# Nanobody variants against an (S)-ureidoglycine aminohydrolase cupin domain

The target is an (S)-ureidoglycine aminohydrolase cupin domain-containing protein from Pseudomonadota, possibly a single domain of it. The site combines strands bearing aromatic, aliphatic and charged side chains with loops that mix acidic and hydrophobic residues.

Target sequence: MTNPAHVIAFETNGAPRATRVDDPALVDAPYDSKSWRCFESTDGRALSGIWEAGPHLERCACDYDEMCHILEGQVRLTDAEGAQRVFGPGDSFVVAAGFVGTWENLTHVRKVFFILTAAAI

Starting nanobody (VHH, 124 residues): EVQLLESGGGEVQPGGSLRLSCAASGFTVSLALMSWYRQAPGKQREWVSTIIGGGSTYYAESVKGRFTISRDNAKNTLYLQMSSLRAEDTAVYYCAKLRRSEVLPSDIDDLYYWGQGTLVTVKP

Folding the sequences together gives this model.
């Protein structure tokens, strides 16, 4: 498949990166995820692709910005004060650097992500 | 650059107390997920305690009621107050700051920035 120069289509027909998250600092119950790193900027500060995982609840303290676009499933974000928001298919949002709280897949979830890390860290 | 420097380890009698410190730079401790881990000789590194923004704290069952995690935001420093120490608490204690969780390597050593460790020895 040929794309125009400098155009990168997000595809999942290759082997994903499989990850098991079982660290008790992050989760009470382990889960598995799959991701496809479709784009990484030359300076290494931006990373984008497709991610999926089954139901889980993970504690988060983000020091990067992440734009998420939900393709499948339902996600609940809860901040440190207990405020909650649920996102579903077709929703787009940013989890900005400084977020502290939890990310919960209420179902199996599939999302597009774009991560921007802090400069030179 | 993220840097973590532990101190406060040493020898102590059973039932004694120590306070470990982790001086941090390159990030703000109060906005991070910060943990203590420990590793006894010949054993896997094990989670001890976590503090996250908002002040919520979490403890491994083996240390609940004996260890207290805290931080001093003005000094950008993480603490572990250990009391009622037992021989099984003997280990190198590591301060850890969570890296990005998304698309990170699966190895625990790659999930965190780690300090160099400080040795705690509880005499038999």
């Amino acid at each position: 498949m040929t794309n125009p120069a400098h155009v990168i289509a997000f595809e999942t027909n290759g082997a994903p990166r499989a990850t098991r998250v079982d660290d008790p600092a992050l989760v009470d119950a382990p889960y598995d995820s799959k991701s496809w790193r479709c784009f990484e900027s030359t300076d290494g500060r931006a990373l984008s692709g497709i991610w999926e995982a089954g139901p889980h609840l993970e504690r988060c303290a983000c020091d990067y910005d992440e734009m998420c676009h939900i393709l499948e499933g339902q996600v609940r974000l809860t901040d440190a004060e207990g405020a909650q928001r649920v996102f579903g298919p077709g929703d787009s949002f940013v989890v900005a650097a400084g977020f502290v709280g939890t990310w919960e897949n209420l179902t199996h979830v599939r999302k597009v992500f774009f991560i921007l890390t802090a400069a030179a860290i | 650059e993220v840097q973590l420097l532990e101190s406060g380890g040493g020898e102590v009698q059973p039932g004694g107390s120590l306070r470990l410190s982790c001086a941090a730079s390159g990030f703000t401790v109060s906005l991070a997920l910060m943990s203590w881990y420990r590793q006894a000789p010949g054993k896997q590194r094990e989670w001890v305690s976590t503090i996250i923004g908002g002040g919520s704290t979490y403890y491994a069952e083996s240390v609940k009621g004996r260890f207290t995690i805290s931080r001093d935001n003005a000094k950008n420093t993480l603490y572990l107050q250990m009391s009622s120490l037992r021989a099984e608490d003997t280990a190198v204690y590591y301060c850890a700051k969570l890296r990005r969780s998304e698309v990170l390597p699966s190895d625990i050593d790659d999930l965190y920035y780690w300090g160099q460790g400080t040795l705690v020895t509880v005499k038999p």

Nothing here is measured: structures and effects alike come from a predictive model. Numbering is sequential along each chain and follows no antibody scheme.

At the start, the binder's framework Tyr37 and CDR3 Tyr112 hydrogen-bond to target Asp23, and its Lys97 forms a salt bridge with target Asp63. Binder Leu33 and Tyr58 lie against target Arg59, while the middle of CDR3 reaches the strands. Each variant is built on, and compared with, the parent sequence, meaning the best design so far.

## Gly53Ile

Gly53Ile, in CDR2, sharply decreases predicted affinity. The glycine only grazes target Val100, and with isoleucine the binder cannot be placed reliably. A branched side chain may crowd this spot or strain the loop.

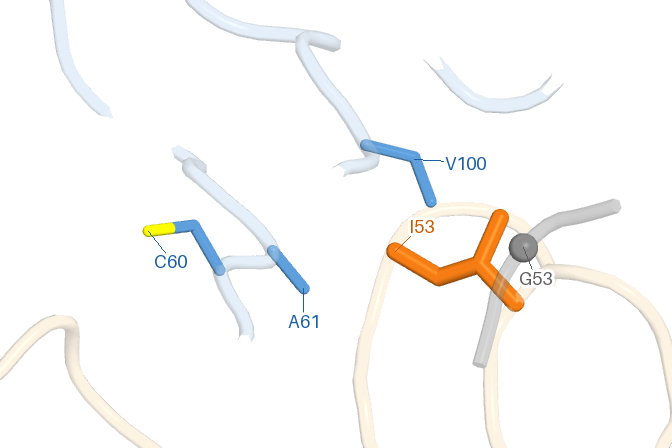
Gly53Ile, with the old side chain gray, the new one orange, and target Cys60, Ala61 and Val100 blue. Only one of the repeated predictions is pictured each time, with dashes for its possible hydrogen bonds; the description keeps to bonds found in a majority of the models.

## Ile52Arg and Tyr112Pro

Pairing Ile52Arg in CDR2 with Tyr112Pro in CDR3 is predicted to be strongly deleterious. In the parent sequence, Ile52 rests on target Val100 and Tyr112 bonds to target Asp23; the variant has no dependable pose. Charge at a hydrophobic contact or loss of the tyrosine could each be responsible.

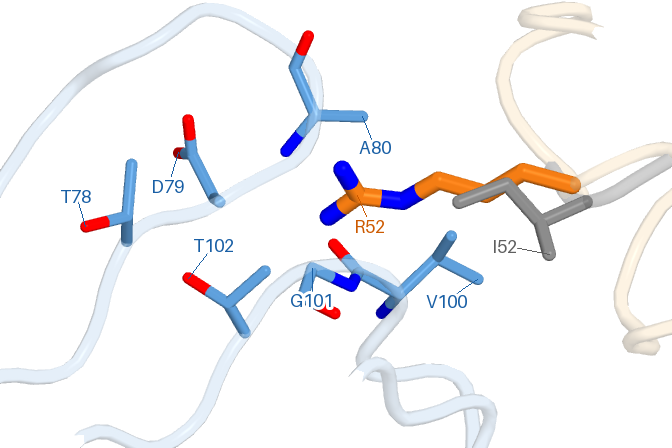
Ile52Arg, with the variant overlaid on the earlier pose, near target Asp79, Ala80 and Val100.

## Glu102Arg

With Glu102Arg in CDR3, predicted affinity increases. The glutamate touches target Ile115 but sits near Glu66, another negative charge. Arginine instead lies against target Trp51 and Trp103 and forms a salt bridge with Glu58. A long cation probably suits these acidic, aromatic strands well enough to offset the nearby target Lys111. Binder Pro105 and Leu111 also gain contacts with target Arg37 and Leu26, respectively. The edit is carried forward.

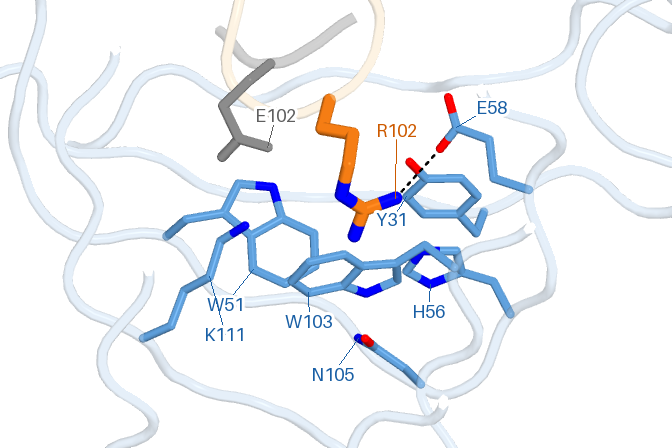
Glu102Arg among target Trp51, Glu58, Trp103 and Lys111.

## Arg100Gln and Leu104Trp

The CDR3 edits Arg100Gln and Leu104Trp are predicted to be neutral together. Glutamine gives up the arginine's packing with target Ile121, while tryptophan turns a marginal contact into packing with target Leu47 and Ile115. Binder Arg102 loses target Trp51, and binder Leu111 loses target Leu26. Gains and losses may cancel, and neither edit is kept.

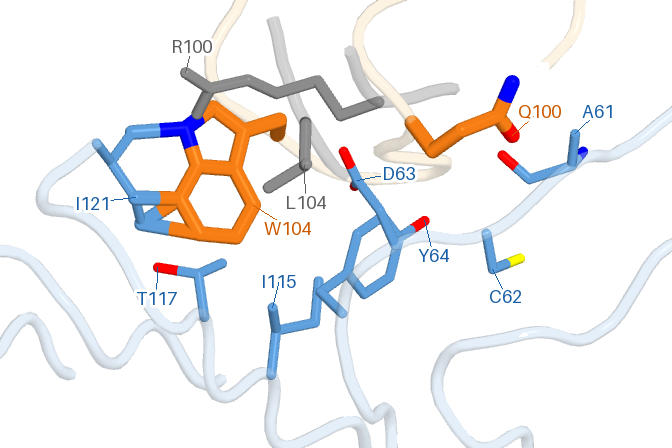
Arg100Gln and Leu104Trp with target Asp63, Tyr64, Ile115 and Ile121.

## Leu33Glu and Leu104Phe

The variant carrying Leu33Glu in CDR1 and Leu104Phe in CDR3 ranks far lower. Leu33 normally lies along target Arg59, whereas Leu104 makes only glancing contacts. Glutamate might seem a natural partner for that arginine, but no reliable complex emerges to support the pairing.

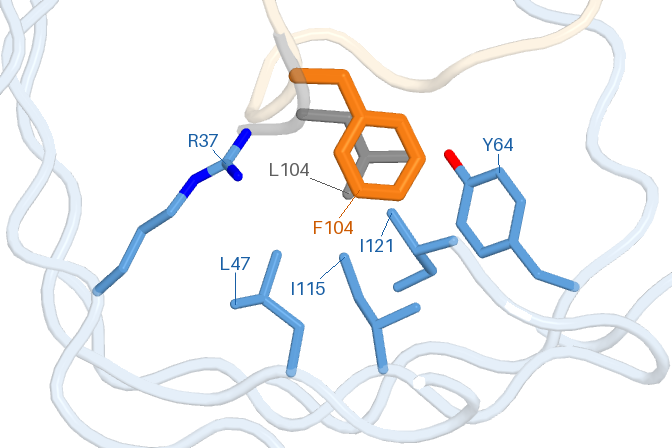
Leu104Phe beside target Arg37, Leu47, Tyr64, Ile115 and Ile121.

## Leu33Glu and Leu98Arg

Combining Leu33Glu with Leu98Arg in CDR3 has a strongly negative predicted effect. Charges replace the leucines that meet target Arg59 and Leu26, and the binder's placement becomes uncertain. Both Leu33Glu variants fare badly, suggesting a nonpolar preference there, although neither isolates the edit.

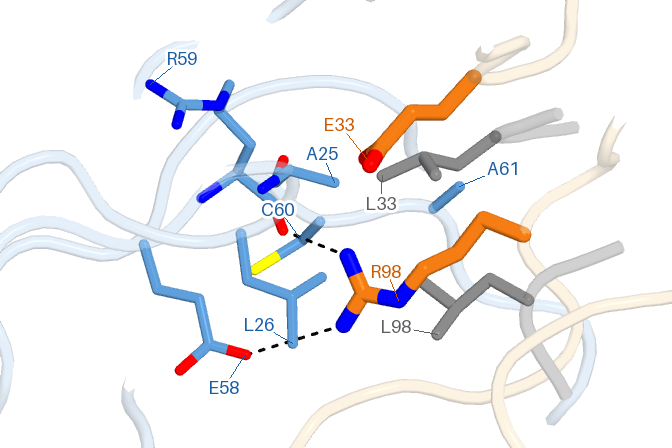
Leu33Glu and Leu98Arg near target Ala25, Leu26, Glu58 and Arg59.

## Gly53Pro and Ser101Ala

The modelled interaction gets weaker with Gly53Pro in CDR2 and Ser101Ala in CDR3. Proline adds packing against target Val100, and alanine, like serine, only brushes the region around target Tyr64. Binder Leu111 loses target Leu26. Backbone restriction or the missing hydroxyl may outweigh the new contact.

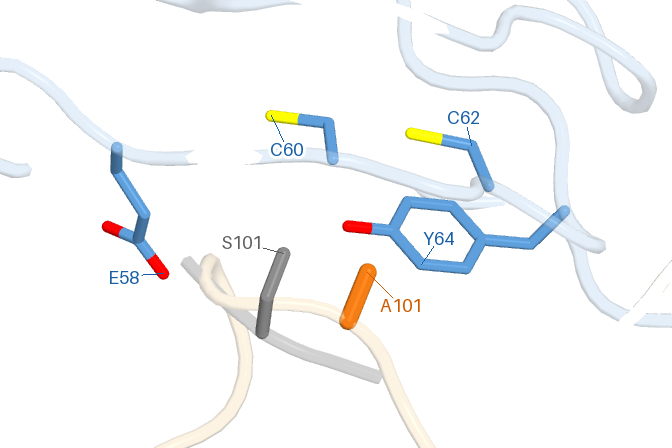
Ser101Ala with target Glu58, Cys60, Cys62 and Tyr64.

## Val103Ile

Val103Ile, in CDR3, leaves predicted affinity essentially unchanged. Valine nestles against target Trp51, Phe113 and Ile115, and its backbone hydrogen-bonds to Arg37. Isoleucine touches this surface only lightly, so the contacts do not explain the even result. Valine stays.

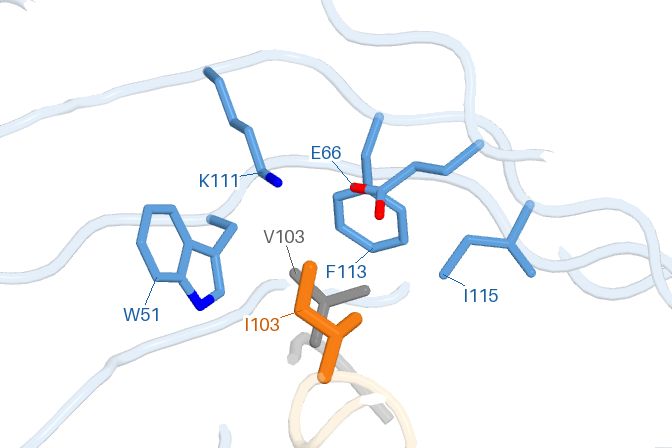
Val103Ile facing target Trp51, Glu66, Lys111, Phe113 and Ile115.

## Leu98Trp and Arg100Met

For Leu98Trp with Arg100Met, both in CDR3, predicted affinity decreases steeply. The original residues contact target Leu26 and Ile121, respectively, and the variant yields no trustworthy pose. Tryptophan may be too bulky here, but its effect cannot be separated from the loss of arginine.

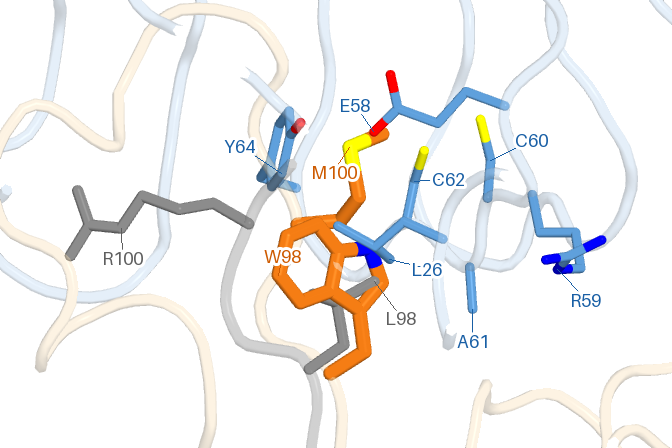
Leu98Trp and Arg100Met near target Leu26, Glu58, Cys60 and Tyr64.

## Pro105Ala and Leu111Arg

Together, Pro105Ala and Leu111Arg in CDR3 make the modelled interaction much stronger. Position 111 trades a hydrophobic contact with target Leu26 for packing and a salt bridge with the loop residue Asp23. Alanine gives up proline's contact with target Arg37 and skims Arg17, Thr19 and Val21. Binder Leu33, Arg102 and Leu104 gain packing with target Leu26, Cys60 and Tyr64, respectively.

Charge pairing and a more flexible loop may both contribute. Both edits join Glu102Arg in the parent sequence.

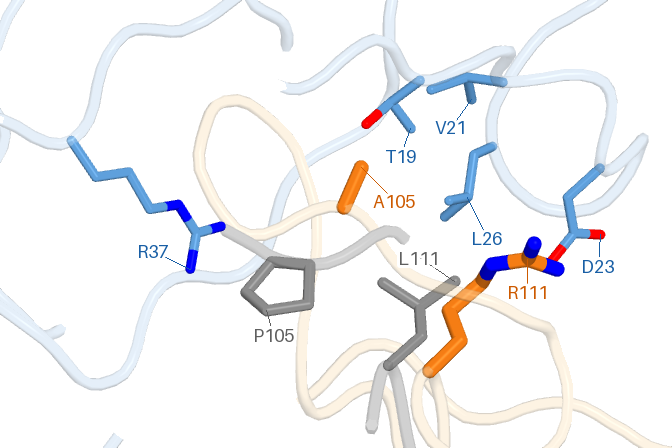
Pro105Ala and Leu111Arg with target Thr19, Val21, Asp23, Leu26 and Arg37.

## Lys97Tyr

Lys97Tyr, at the base of CDR3, is predicted to be highly deleterious. The salt bridge to target Asp63 becomes a hydrogen bond, and the binder shifts. New contacts form with target Arg59, Asp63 and Tyr64, but binder Arg111 loses its salt bridge to Asp23. The lysine's charge therefore seems to help hold the wider interface in register.

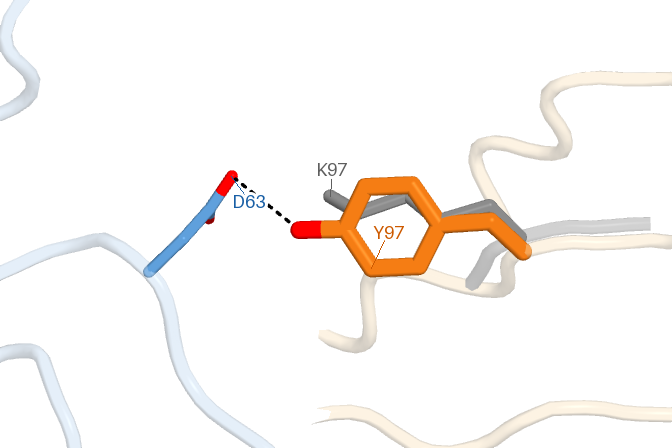
Lys97Tyr beside target Asp63.

## Ser35Ile and Arg111Gln

With Ser35Ile in CDR1 and Arg111Gln in CDR3, the variant ranks much lower. Isoleucine presses on target Ala25, which serine hardly reaches, but glutamine finds no lasting partner in place of target Asp23. The binder moves, and its Tyr112 also loses packing with Asp23. The missing salt bridge is a plausible cause, as is added bulk at position 35.

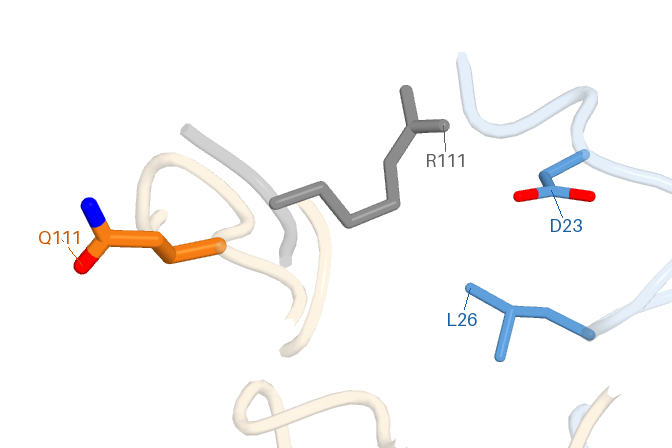
Arg111Gln near target Asp23 and Leu26.

## Leu98Phe and Ser101Gly

The CDR3 pair Leu98Phe and Ser101Gly has a large negative predicted effect. Phenylalanine keeps the contact with target Leu26, and position 101 remains peripheral. Elsewhere, binder Leu33, Arg102 and Arg111 lose packing with target Leu26, Cys60 and Asp23, respectively. A larger ring or a looser backbone may unsettle these neighbors.

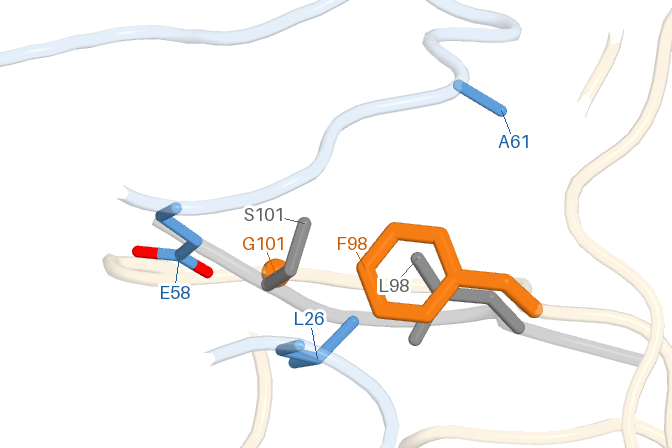
Leu98Phe and Ser101Gly with target Leu26, Glu58 and Ala61.

## Ser101Val and Arg102Ser

Ser101Val and Arg102Ser, adjacent in CDR3, greatly decrease predicted affinity. Valine gains packing with target Tyr64, but serine meets Val21 instead of Cys60 and Trp103. Binder Val103 also loses target Phe113 and Ile115. Shortening residue 102 may unseat this stretch of the loop, though the valine could share the blame.

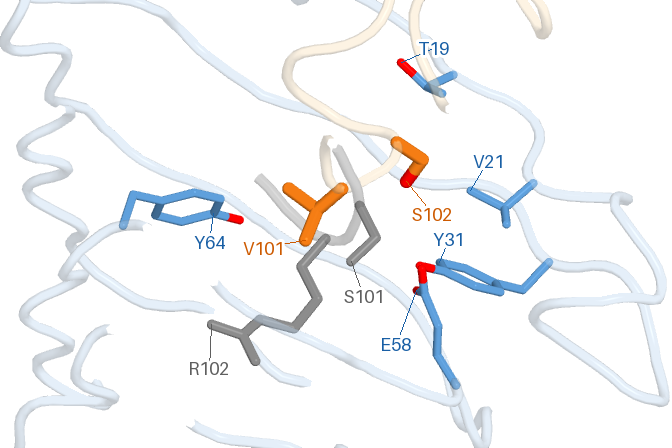
Ser101Val and Arg102Ser, with the old binder overlaid on the new pose, near target Val21, Tyr31, Glu58 and Tyr64.

## Ser35Asp

After Ser35Asp in CDR1, the modelled interaction gets far weaker. A neutral residue at the edge of target Ala25 becomes an acid close to Asp23. The pose changes and binder Arg111 loses its packing there. Repulsion probably outweighs the new CDR3 contacts with target Tyr64 and Arg37.

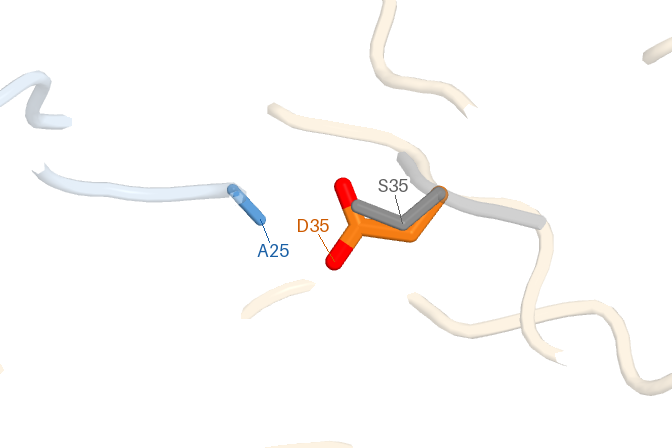
Ser35Asp next to target Ala25.

## Arg100Asn

Arg100Asn, in CDR3, ranks far lower than the parent sequence. Arginine now hydrogen-bonds to the backbone of target Ile121, the last residue of the chain, whereas asparagine merely grazes Tyr64. Binder Leu33 and Arg111 lose packing with target Leu26 and Asp23. Reach may matter here, although glutamine is tolerated alongside Leu104Trp in an earlier background.

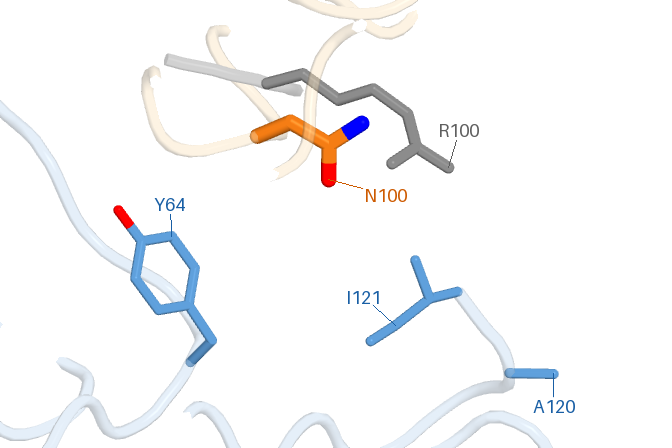
Arg100Asn with target Tyr64, Ala120 and Ile121.

## Arg102Asn

The predicted effect of Arg102Asn, in CDR3, is strongly negative. Asparagine hydrogen-bonds to target Glu58 and touches Val21, but leaves Cys60 and Trp103. Binder Val103 loses target Trp51 and Ile115, and binder Leu104 loses Tyr64. As with serine, a short polar side chain seems unable to replace arginine's length and charge.

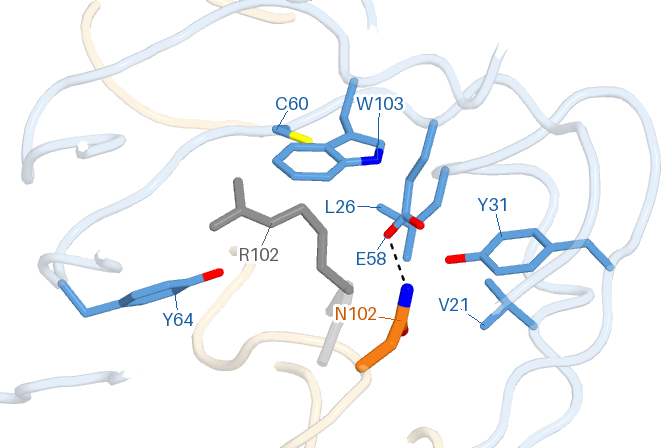
Arg102Asn among target Val21, Glu58, Cys60 and Trp103.

## Ala32Ile and Ser101Arg

Ala32Ile in CDR1 with Ser101Arg in CDR3 is predicted to be markedly deleterious. Residue 32 scarcely reaches target Ala61 in either form. Arg101 gains a backbone hydrogen bond to target Tyr64, but binder Leu33, Arg102 and Leu104 lose packing with target Leu26, Cys60 and Tyr64. The extra bulk may displace more useful contacts.

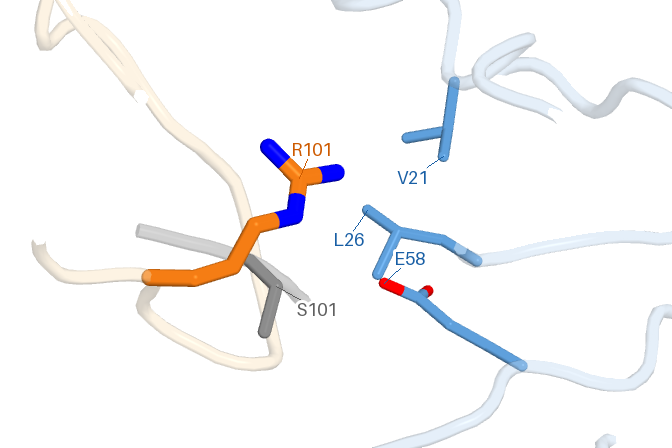
Ser101Arg near target Val21, Leu26 and Glu58.

## Glu102Arg, Pro105Ala and Leu111Arg together

The best design carries these three CDR3 edits and ranks far higher than the start, with a confidently predicted interface.

Final sequence: EVQLLESGGGEVQPGGSLRLSCAASGFTVSLALMSWYRQAPGKQREWVSTIIGGGSTYYAESVKGRFTISRDNAKNTLYLQMSSLRAEDTAVYYCAKLRRSRVLASDIDDRYYWGQGTLVTVKP

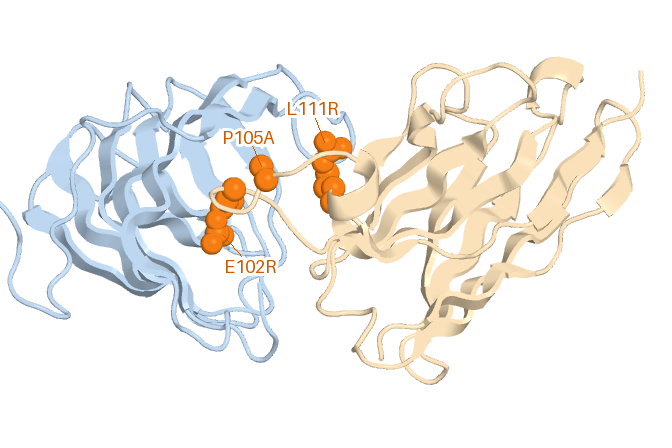
The whole final complex, with the target pale blue, the binder pale orange, and side chains that differ from the start as orange spheres.

## What this target wants from a binder

The predictions favor positive charges facing the target's acidic loops: binder Lys97 at Asp63, and binder Arg111 at Asp23, where the binder's Tyr37 and Tyr112 add hydrogen bonds. Arg111 arrives with Ala105, so the gain belongs to the pair. At binder position 102, arginine outranks glutamate and asparagine. In the final complex it lies against target Cys60 and Trp103 without the earlier Glu58 salt bridge, suggesting that reach matters as well as charge. Arginine is also preferred to asparagine at position 100, where it bonds to the target's terminal backbone.

Hydrophobic packing carries most of the rest. Binder Leu33 and Leu98 cover target Leu26, binder Val103 meets target Trp51, Phe113 and Ile115, and binder Leu104 meets target Tyr64, Ile115 and Ile121. The binder's Trp47 and Thr50 rest on target Ala25, and its Tyr58 on target Arg59.

The predictions disfavor an acid at binder position 35 or 102, a short side chain at 102, tyrosine at 97 and isoleucine at 53. On the weaker evidence of paired edits, they also favor keeping Leu33, Leu98 and Ser101. Throughout, an added local contact is worth little if the established CDR3 contacts are lost to make room for it.